# Side-chain requirements at a nanobody interface with a UrcA family protein

The target is a UrcA family protein from Hoeflea, possibly a single domain of it: MKKLIAATALATLFATSAFAEGVQEYNRTAMETMAEGDTAVVDIMMDAEGNDREDADFQARWDAATPEQQAKLRDTCARGIEEKVEFSETGAARCKIVTEN

The starting binder is a nanobody (VHH) of 121 residues: QVQLQESGGGLVQPGGSLRLSCAASGGTFNTYAMSWVRQAPGEGREWVSSIFVEDGRTFYADSVKGRFTIARDNVKNTLYLLMDSLKSDDTAVYYCAKGVRTSSGRIVFHWGQGTQVTVSS

This is the structural model for those sequences.
Amino acid sequence: MKKLIAATALATLFATSAFAEGVQEYNRTAMETMAEGDTAVVDIMMDAEGNDREDADFQARWDAATPEQQAKLRDTCARGIEEKVEFSETGAARCKIVTEN
Amino acid sequence: QVQLQESGGGLVQPGGSLRLSCAASGGTFNTYAMSWVRQAPGEGREWVSSIFVEDGRTFYADSVKGRFTIARDNVKNTLYLLMDSLKSDDTAVYYCAKGVRTSSGRIVFHWGQGTQVTVSS
Repeated sequence: MKKLIAATALATLFATSAFAEGVQEYNRTAMETMAEGDTAVVDIMMDAEGNDREDADFQARWDAATPEQQAKLRDTCARGIEEKVEFSETGAARCKIVTEN
Repeated sequence: QVQLQESGGGLVQPGGSLRLSCAASGGTFNTYAMSWVRQAPGEGREWVSSIFVEDGRTFYADSVKGRFTIARDNVKNTLYLLMDSLKSDDTAVYYCAKGVRTSSGRIVFHWGQGTQVTVSS
């Protein structure tokens, strides 16, 4: 039986190697685990369904957070970076911002 | 391939107890953490509890502290949720989640199929 390869499928295989390991670790459960149960801190980053907040919503929630909550989010993000948790692109960028500022 | 199967759900009266189990097959090595998450009908998901495998530290949502206990059996590689003093608000589908460190060194979380817990008089 001759192998059947669609050009699109072959290109997709190479392009999606980063996705093959179940790149769903940016889901809310990962953040809740690293926040050690401080789900109010996770709410700053994402909604209950695990969707990233829109930029304006994230900024508003960050600005309204207490200094203790801000510190906890920084620690949670630093832990995720250290443990190499695969965030969404948005989550990774936000974690970089809060840990670097 | 990580597979998670929850069991132990059922119908129980308020004040009752249940023990949920989460059996893991496939990718049972390199476990970073395990968690319980629940979802009531028509509501969003709610994190319940987590355990870190390396040091055994456990954490609980305020809504379940003092009533629920998360435990992992290292010999059986099974996660448990011991639920005491159950209330109608605990009615939900309970999901097990497992964070596994992949060969690339990244941590990926997988979910099970869920087990129904119904607390009703």

The site has two parts. One target helix carries T29, A30, E32, T33 and M34 and leads into a loop at E36 and G37. Another presents R79 and E83, followed by the loop residues K84, V85 and E86. The binder's framework meets the first part, and its three complementarity-determining regions (CDRs) reach across both. Numbering is sequential along each chain and follows no antibody scheme.

All structures and outcomes are computed rather than measured, with effects on binding inferred from models of the complex. Each mutant is built on, and compared with, the best design so far, called the working design.

## CDR1 and CDR2 along the target helices

F59N, in CDR2, leaves predicted binding unchanged. The phenylalanine lies against target E36, and the smaller, polar asparagine does the same, although the binder shifts its position. This contact apparently does not require an aromatic ring. The starting sequence remains the working design.

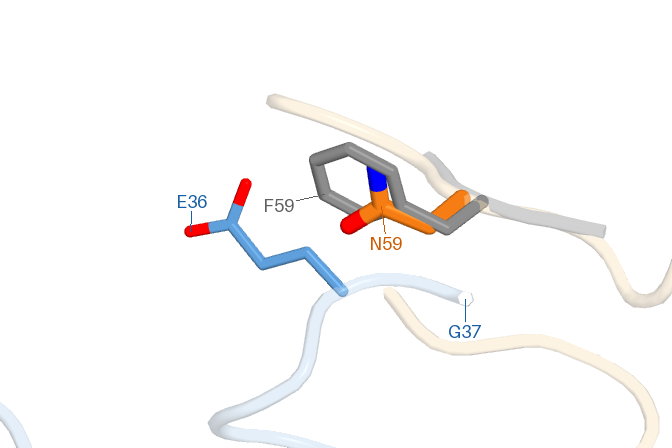
F59N beside target E36 and G37, with the old side chain in gray, the new one in orange and target residues in blue. Only one of the repeated predictions is pictured each time, with dashes for its possible hydrogen bonds; a bond that most other predictions lack is treated as absent in the text.

S35R, in CDR1, is predicted to be very harmful. Serine forms a hydrogen bond with target T33, whereas the arginine mutant has no reliable placement on the target. A long, charged side chain probably cannot fit where a small hydroxyl approaches the helix so closely.

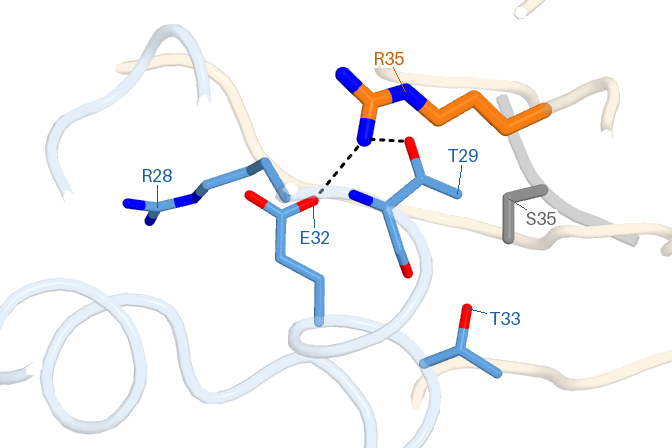
S35R with target R28, T29, E32 and T33.

With Y32L, also in CDR1, the modelled interaction is about as strong as before. Leucine takes over the tyrosine's packing against target E83. Elsewhere, binder F52 gains contact with target M34 and binder I107 with target K84, while binder R101 loses its hydrogen bond to the E83 backbone. These changes may offset one another, and the replacement is not kept.

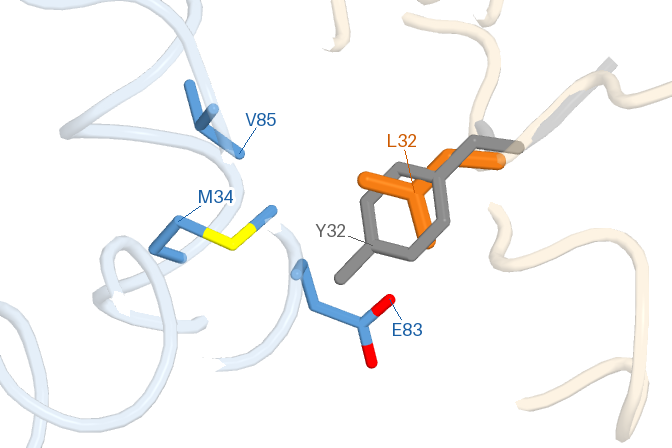
Y32L near target M34, E83 and V85, with the old binder superimposed on the new pose.

The CDR2 replacement R57F is predicted to be harmless. Arginine forms a salt bridge with target E36 but also sits near the like charge of target R79; phenylalanine makes no lasting contact. The binder moves, its S35 and S50 lose their hydrogen bonds to target T33, and its R45 gains a backbone hydrogen bond to target E49. Removing an attraction and a repulsion together may explain the balance. R57 stays.

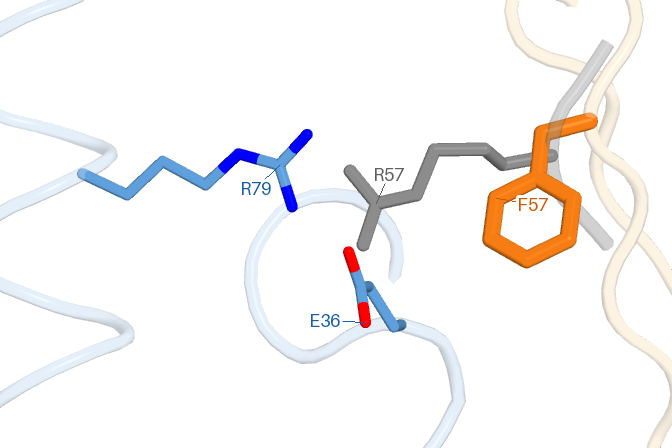
R57F with target E36 and R79.

## CDR3 at the E83–E86 segment, with accompanying CDR2 positions

Predicted affinity falls sharply with R57N/I107Y/V108S. In the working design, binder I107 rests on target E83 and pairs its backbone with that of K84, binder R57 engages target E36, and binder V108 has no stable partner. The mutant cannot be placed with confidence. A bulky tyrosine might disturb the backbone pairing, but its effect cannot be separated from those of the other replacements.

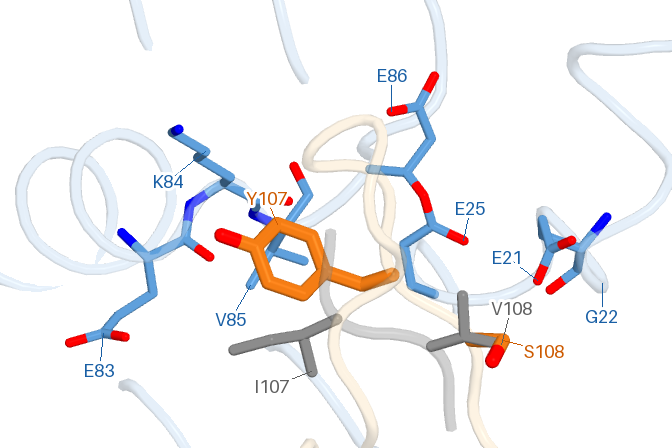
I107Y and V108S overlaid on the earlier pose, with target E25 and E83 to E86 among the residues drawn.

F52G/F59H/R106Y makes the modelled interface deteriorate severely. It removes the binder's F52 ring from target T33 and R79, alters its contact with target E36, and gives up the salt bridge from its R106 to target E86. No dependable complex emerges, and this mutant alone does not show which loss matters.

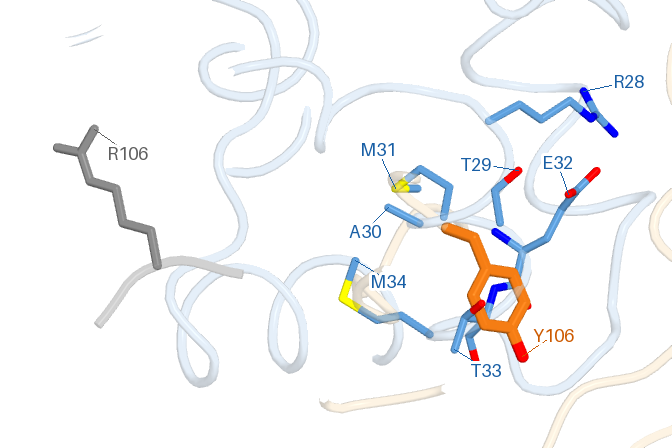
R106Y from F52G/F59H/R106Y, overlaid on the earlier pose, with target R28 to M34.

For S50T/R106Y/V108A, predicted binding is greatly reduced. Threonine adds a methyl group where binder S50 hydrogen-bonds to target T33, alanine shortens a side chain with no regular contact, and the charge facing target E86 is again removed. The resulting binding geometry is uncertain. R106Y, shared with the preceding mutant, is a plausible cause.

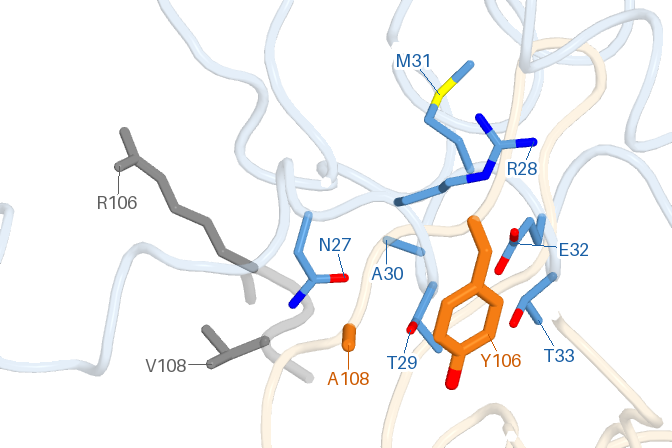
R106Y and V108A overlaid on the earlier pose, with target N27 to T33.

R106Y on its own makes the modelled interaction much weaker. Arginine both lies against target E86 and pairs with its carboxylate; with tyrosine, the binder finds no convincing position. A neutral ring presumably cannot stand in for a flexible cation beside this acidic loop. This replacement could account for both preceding results, although that does not clear its companions.

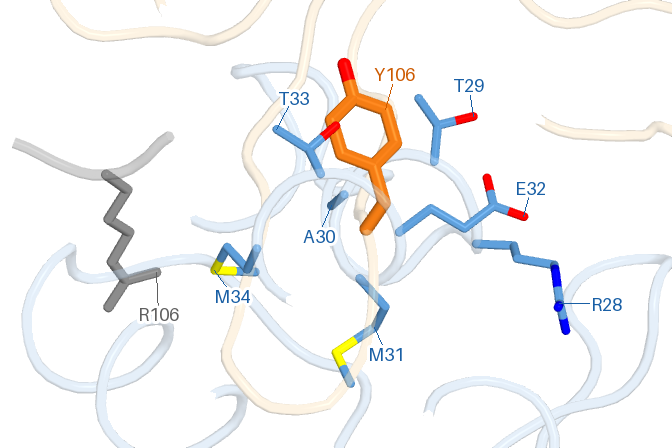
The single replacement R106Y overlaid on the earlier pose, with target R28 to M34.

## Aromatic contacts with the helices

F109L, in CDR3, lowers predicted affinity. The phenylalanine covers target T29 and A30, and the leucine mutant yields no trustworthy arrangement. Since both side chains are hydrophobic, the difference probably lies in shape: a broad ring may cover these small helical residues better than a branched chain does.

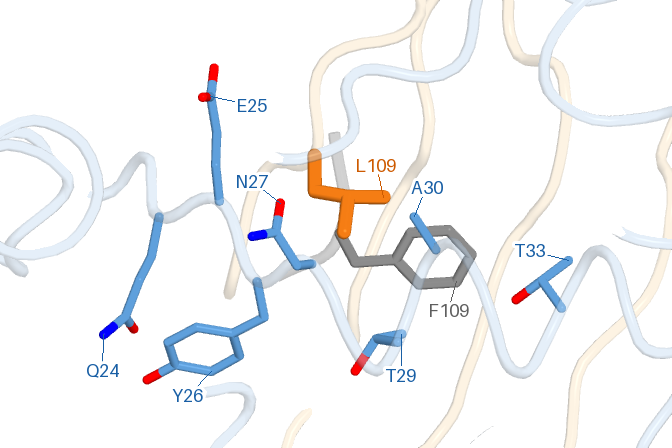
F109L against the target helix, including Y26, T29, A30 and T33.

In CDR1, Y32K is predicted to be harmful. Tyrosine leans on target E83, and although lysine could in principle pair with that glutamate, the mutant's placement is unreliable. As leucine is tolerated here, the position seems to prefer uncharged packing, perhaps because target M34 and the positive R79 lie nearby.

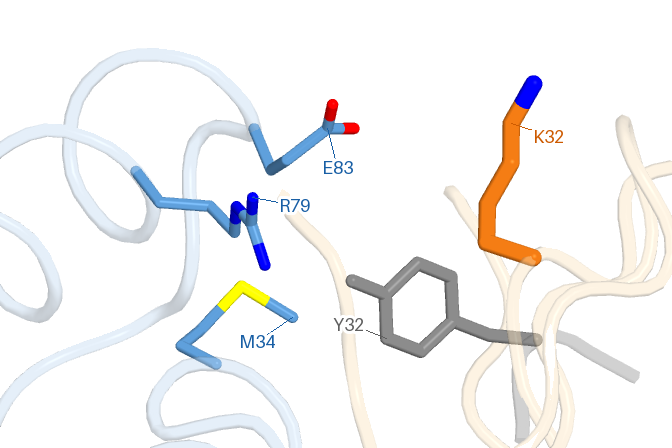
Y32K with target M34, R79 and E83.

## CDR3 along the backbone of the target loop

T102H/R106E/I107H reduces predicted binding drastically. Binder T102 has no consistent contact to lose, but R106E turns the partner of target E86 into a like charge, and I107H puts a polar ring where isoleucine meets target E83 and K84. No well-defined complex results. Charge repulsion is a reasonable explanation, though it is not isolated here.

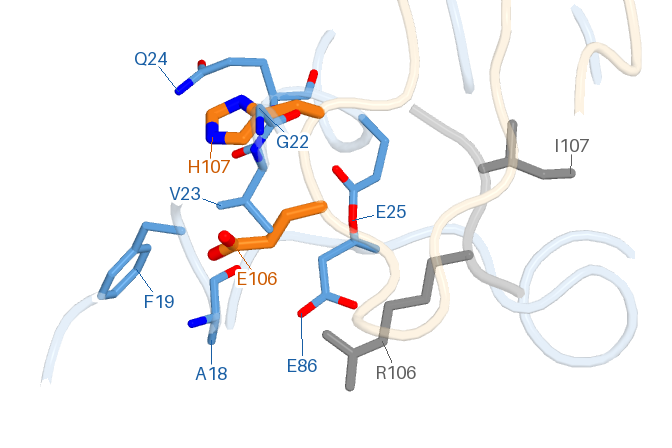
I107H and R106E overlaid on the earlier pose, with target residues including G22 to E25 and E86.

With I107M, the modelled interface improves. Methionine preserves the packing against target E83 and the backbone hydrogen bond with K84. As the binder shifts, it also reaches target V85 and forms a backbone hydrogen bond with E86. Because that bond involves main-chain atoms, the flexible side chain probably helps indirectly, by letting CDR3 align with the target loop. This mutant becomes the working design.

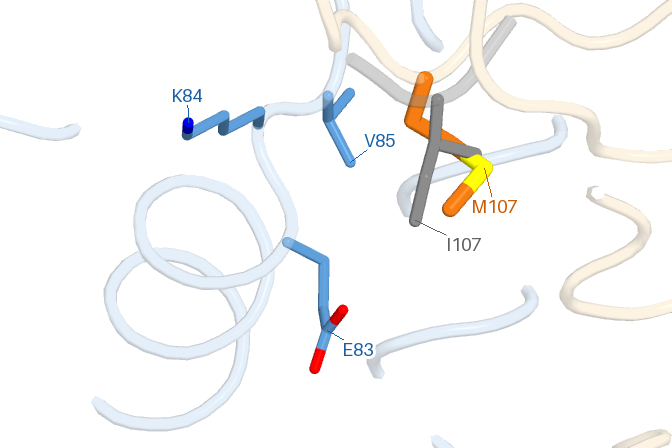
I107M with target E83, K84 and V85, the old binder superimposed on the new pose.

## The surroundings of target R79

Y32F weakens the modelled interaction. In the new working design, binder Y32 touches target M34 and E83 and hydrogen-bonds to R79. Phenylalanine keeps the packing but lacks the hydroxyl, so the lost bond is the likely cost. The earlier tolerance of leucine is compatible with this, since the starting pose has no such bond to lose.

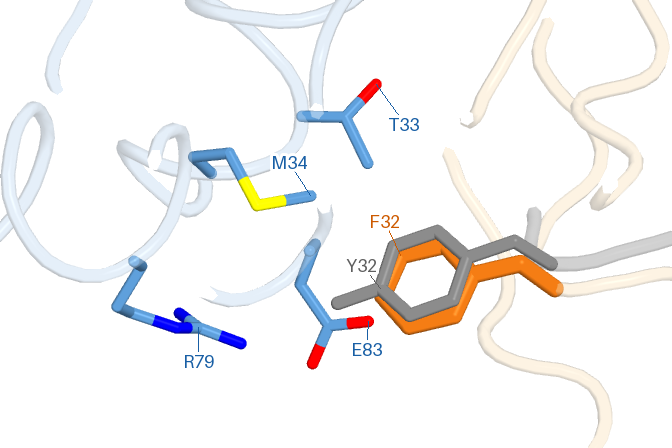
Y32F with target T33, M34, R79 and E83.

F52A/R106Y/M107L is predicted to be strongly harmful. Before the change, binder F52 spans target T33, E36 and R79, binder R106 rests against target E86, and binder M107 follows the target from E83 to E86. Afterwards, the complex is too uncertain for contacts to be assigned. R106Y is the main suspect from its earlier effect, so little can be concluded about the alanine or leucine.

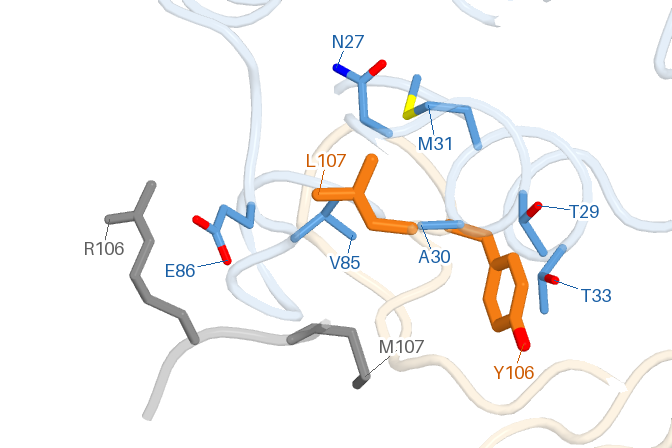
M107L and R106Y overlaid on the earlier pose, with target residues including T29, A30, T33, V85 and E86.

Predicted affinity holds about level with F52N. The ring's contacts with target T33, E36 and R79 disappear, and asparagine establishes no persistent ones, while binder F59 gains contact with target G37. The F52 ring thus seems dispensable despite its reach, or else its loss is compensated. The working design keeps F52.

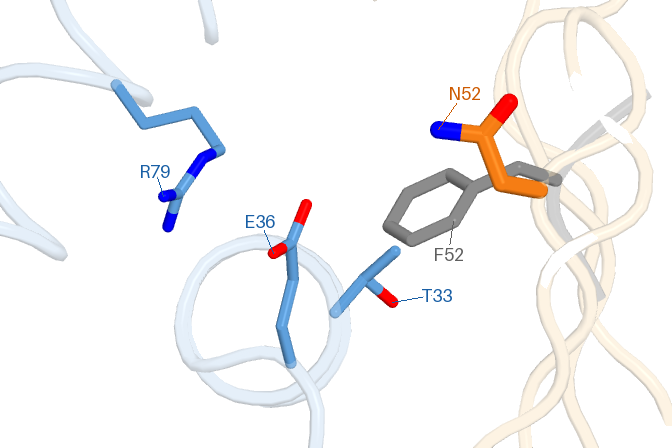
F52N with target T33, E36 and R79.

## Contacts around target E36 and V85

M34S/F59N/M107V makes predicted affinity rise markedly. Binder position 34, in CDR1, has no sustained target contact as either methionine or serine, and binder N59 stays against target E36. Valine at 107 gives up target E83 but retains the packing on V85 and the backbone bonds with K84 and E86. In the shifted pose, binder R57 gains packing against target E36, while binder W47 and F109 leave target T39 and T29, respectively.

These contacts do not readily explain so large a gain. F59N alone is neutral in the starting design, and no single replacement can be credited here. All three enter the working design.

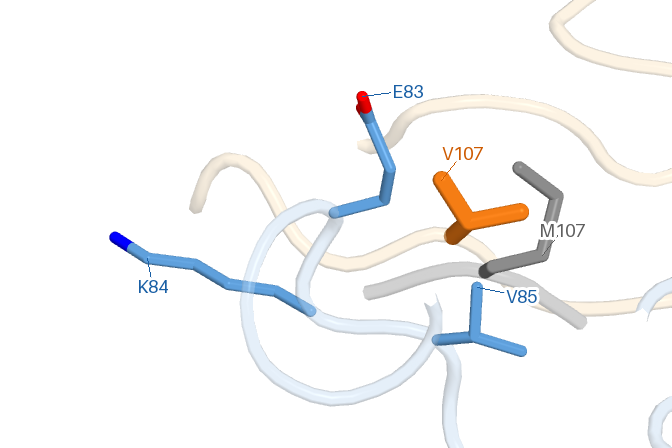
M107V with target E83, K84 and V85.

Under N59F/V108L/F109D, the modelled interface deteriorates greatly. In the working design, binder N59 meets target E36, binder V108 now touches target E86, and binder F109 bridges target A30, T33 and V85. The mutant has no credible bound position. Placing a carboxylate on this largely nonpolar patch is the likeliest cause, in keeping with the cost of F109L, although the other replacements may contribute.

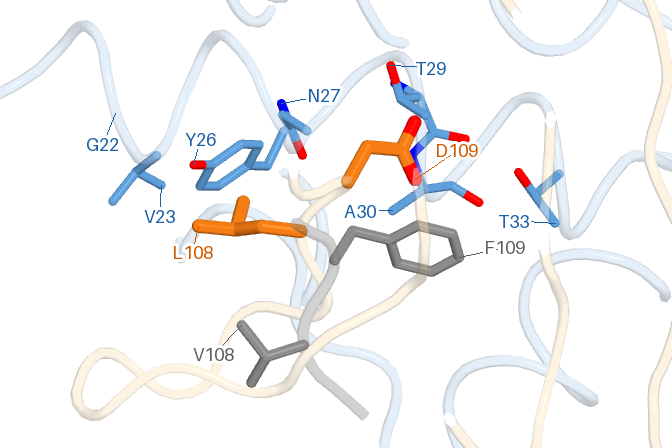
F109D and V108L overlaid on the earlier pose, with target residues including Y26, T29, A30 and T33.

## The interface as a whole

The best design overall carries M34S/F59N/I107V relative to the start. Its predicted binding is much improved, and its interface is modelled with moderate confidence.

Its sequence is: QVQLQESGGGLVQPGGSLRLSCAASGGTFNTYASSWVRQAPGEGREWVSSIFVEDGRTNYADSVKGRFTIARDNVKNTLYLLMDSLKSDDTAVYYCAKGVRTSSGRVVFHWGQGTQVTVSS

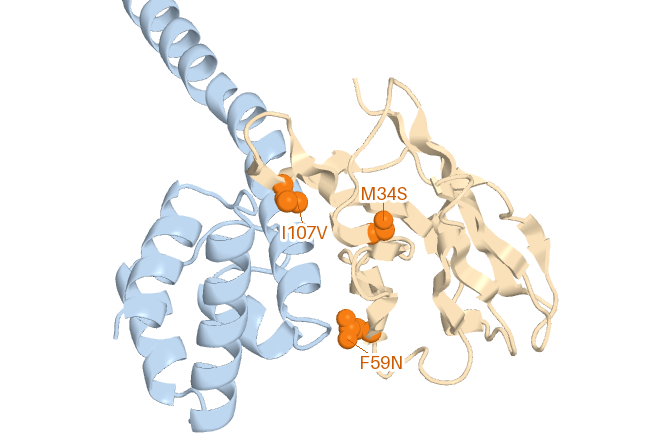
The final complex, with the target in pale blue, the binder in pale orange and the side chains that differ from the start as orange spheres.

The predictions favor a binder whose CDR3 runs along target E83 to E86. Binder position 107 pairs its backbone with target K84 and E86 and suits an aliphatic side chain against V85: methionine, or valine in the company of S34 and N59. On either side, binder R101 and R106 supply positive charge for target E83 and E86, although only R106 is probed by replacement.

Against the helices, the models favor a small hydrogen-bonding residue at binder position 35 and an aromatic ring at 109. Position 32 suits uncharged packing, with tyrosine preferred when its hydroxyl can reach target R79. The binder's framework adds further, untested contacts, with R45 on target E25, W47 on E32, E36 and G37, and W111 on Y26 and T29. CDR2 appears more permissive, as positions 52, 57 and 59 each accept a very different side chain.

The replacements predicted to be harmful on their own are arginine at 35, tyrosine at 106, leucine at 109, and lysine or phenylalanine at 32. Acidic residues at 106 or 109 and rings at 107 also appear best avoided, though that evidence comes only from combined replacements.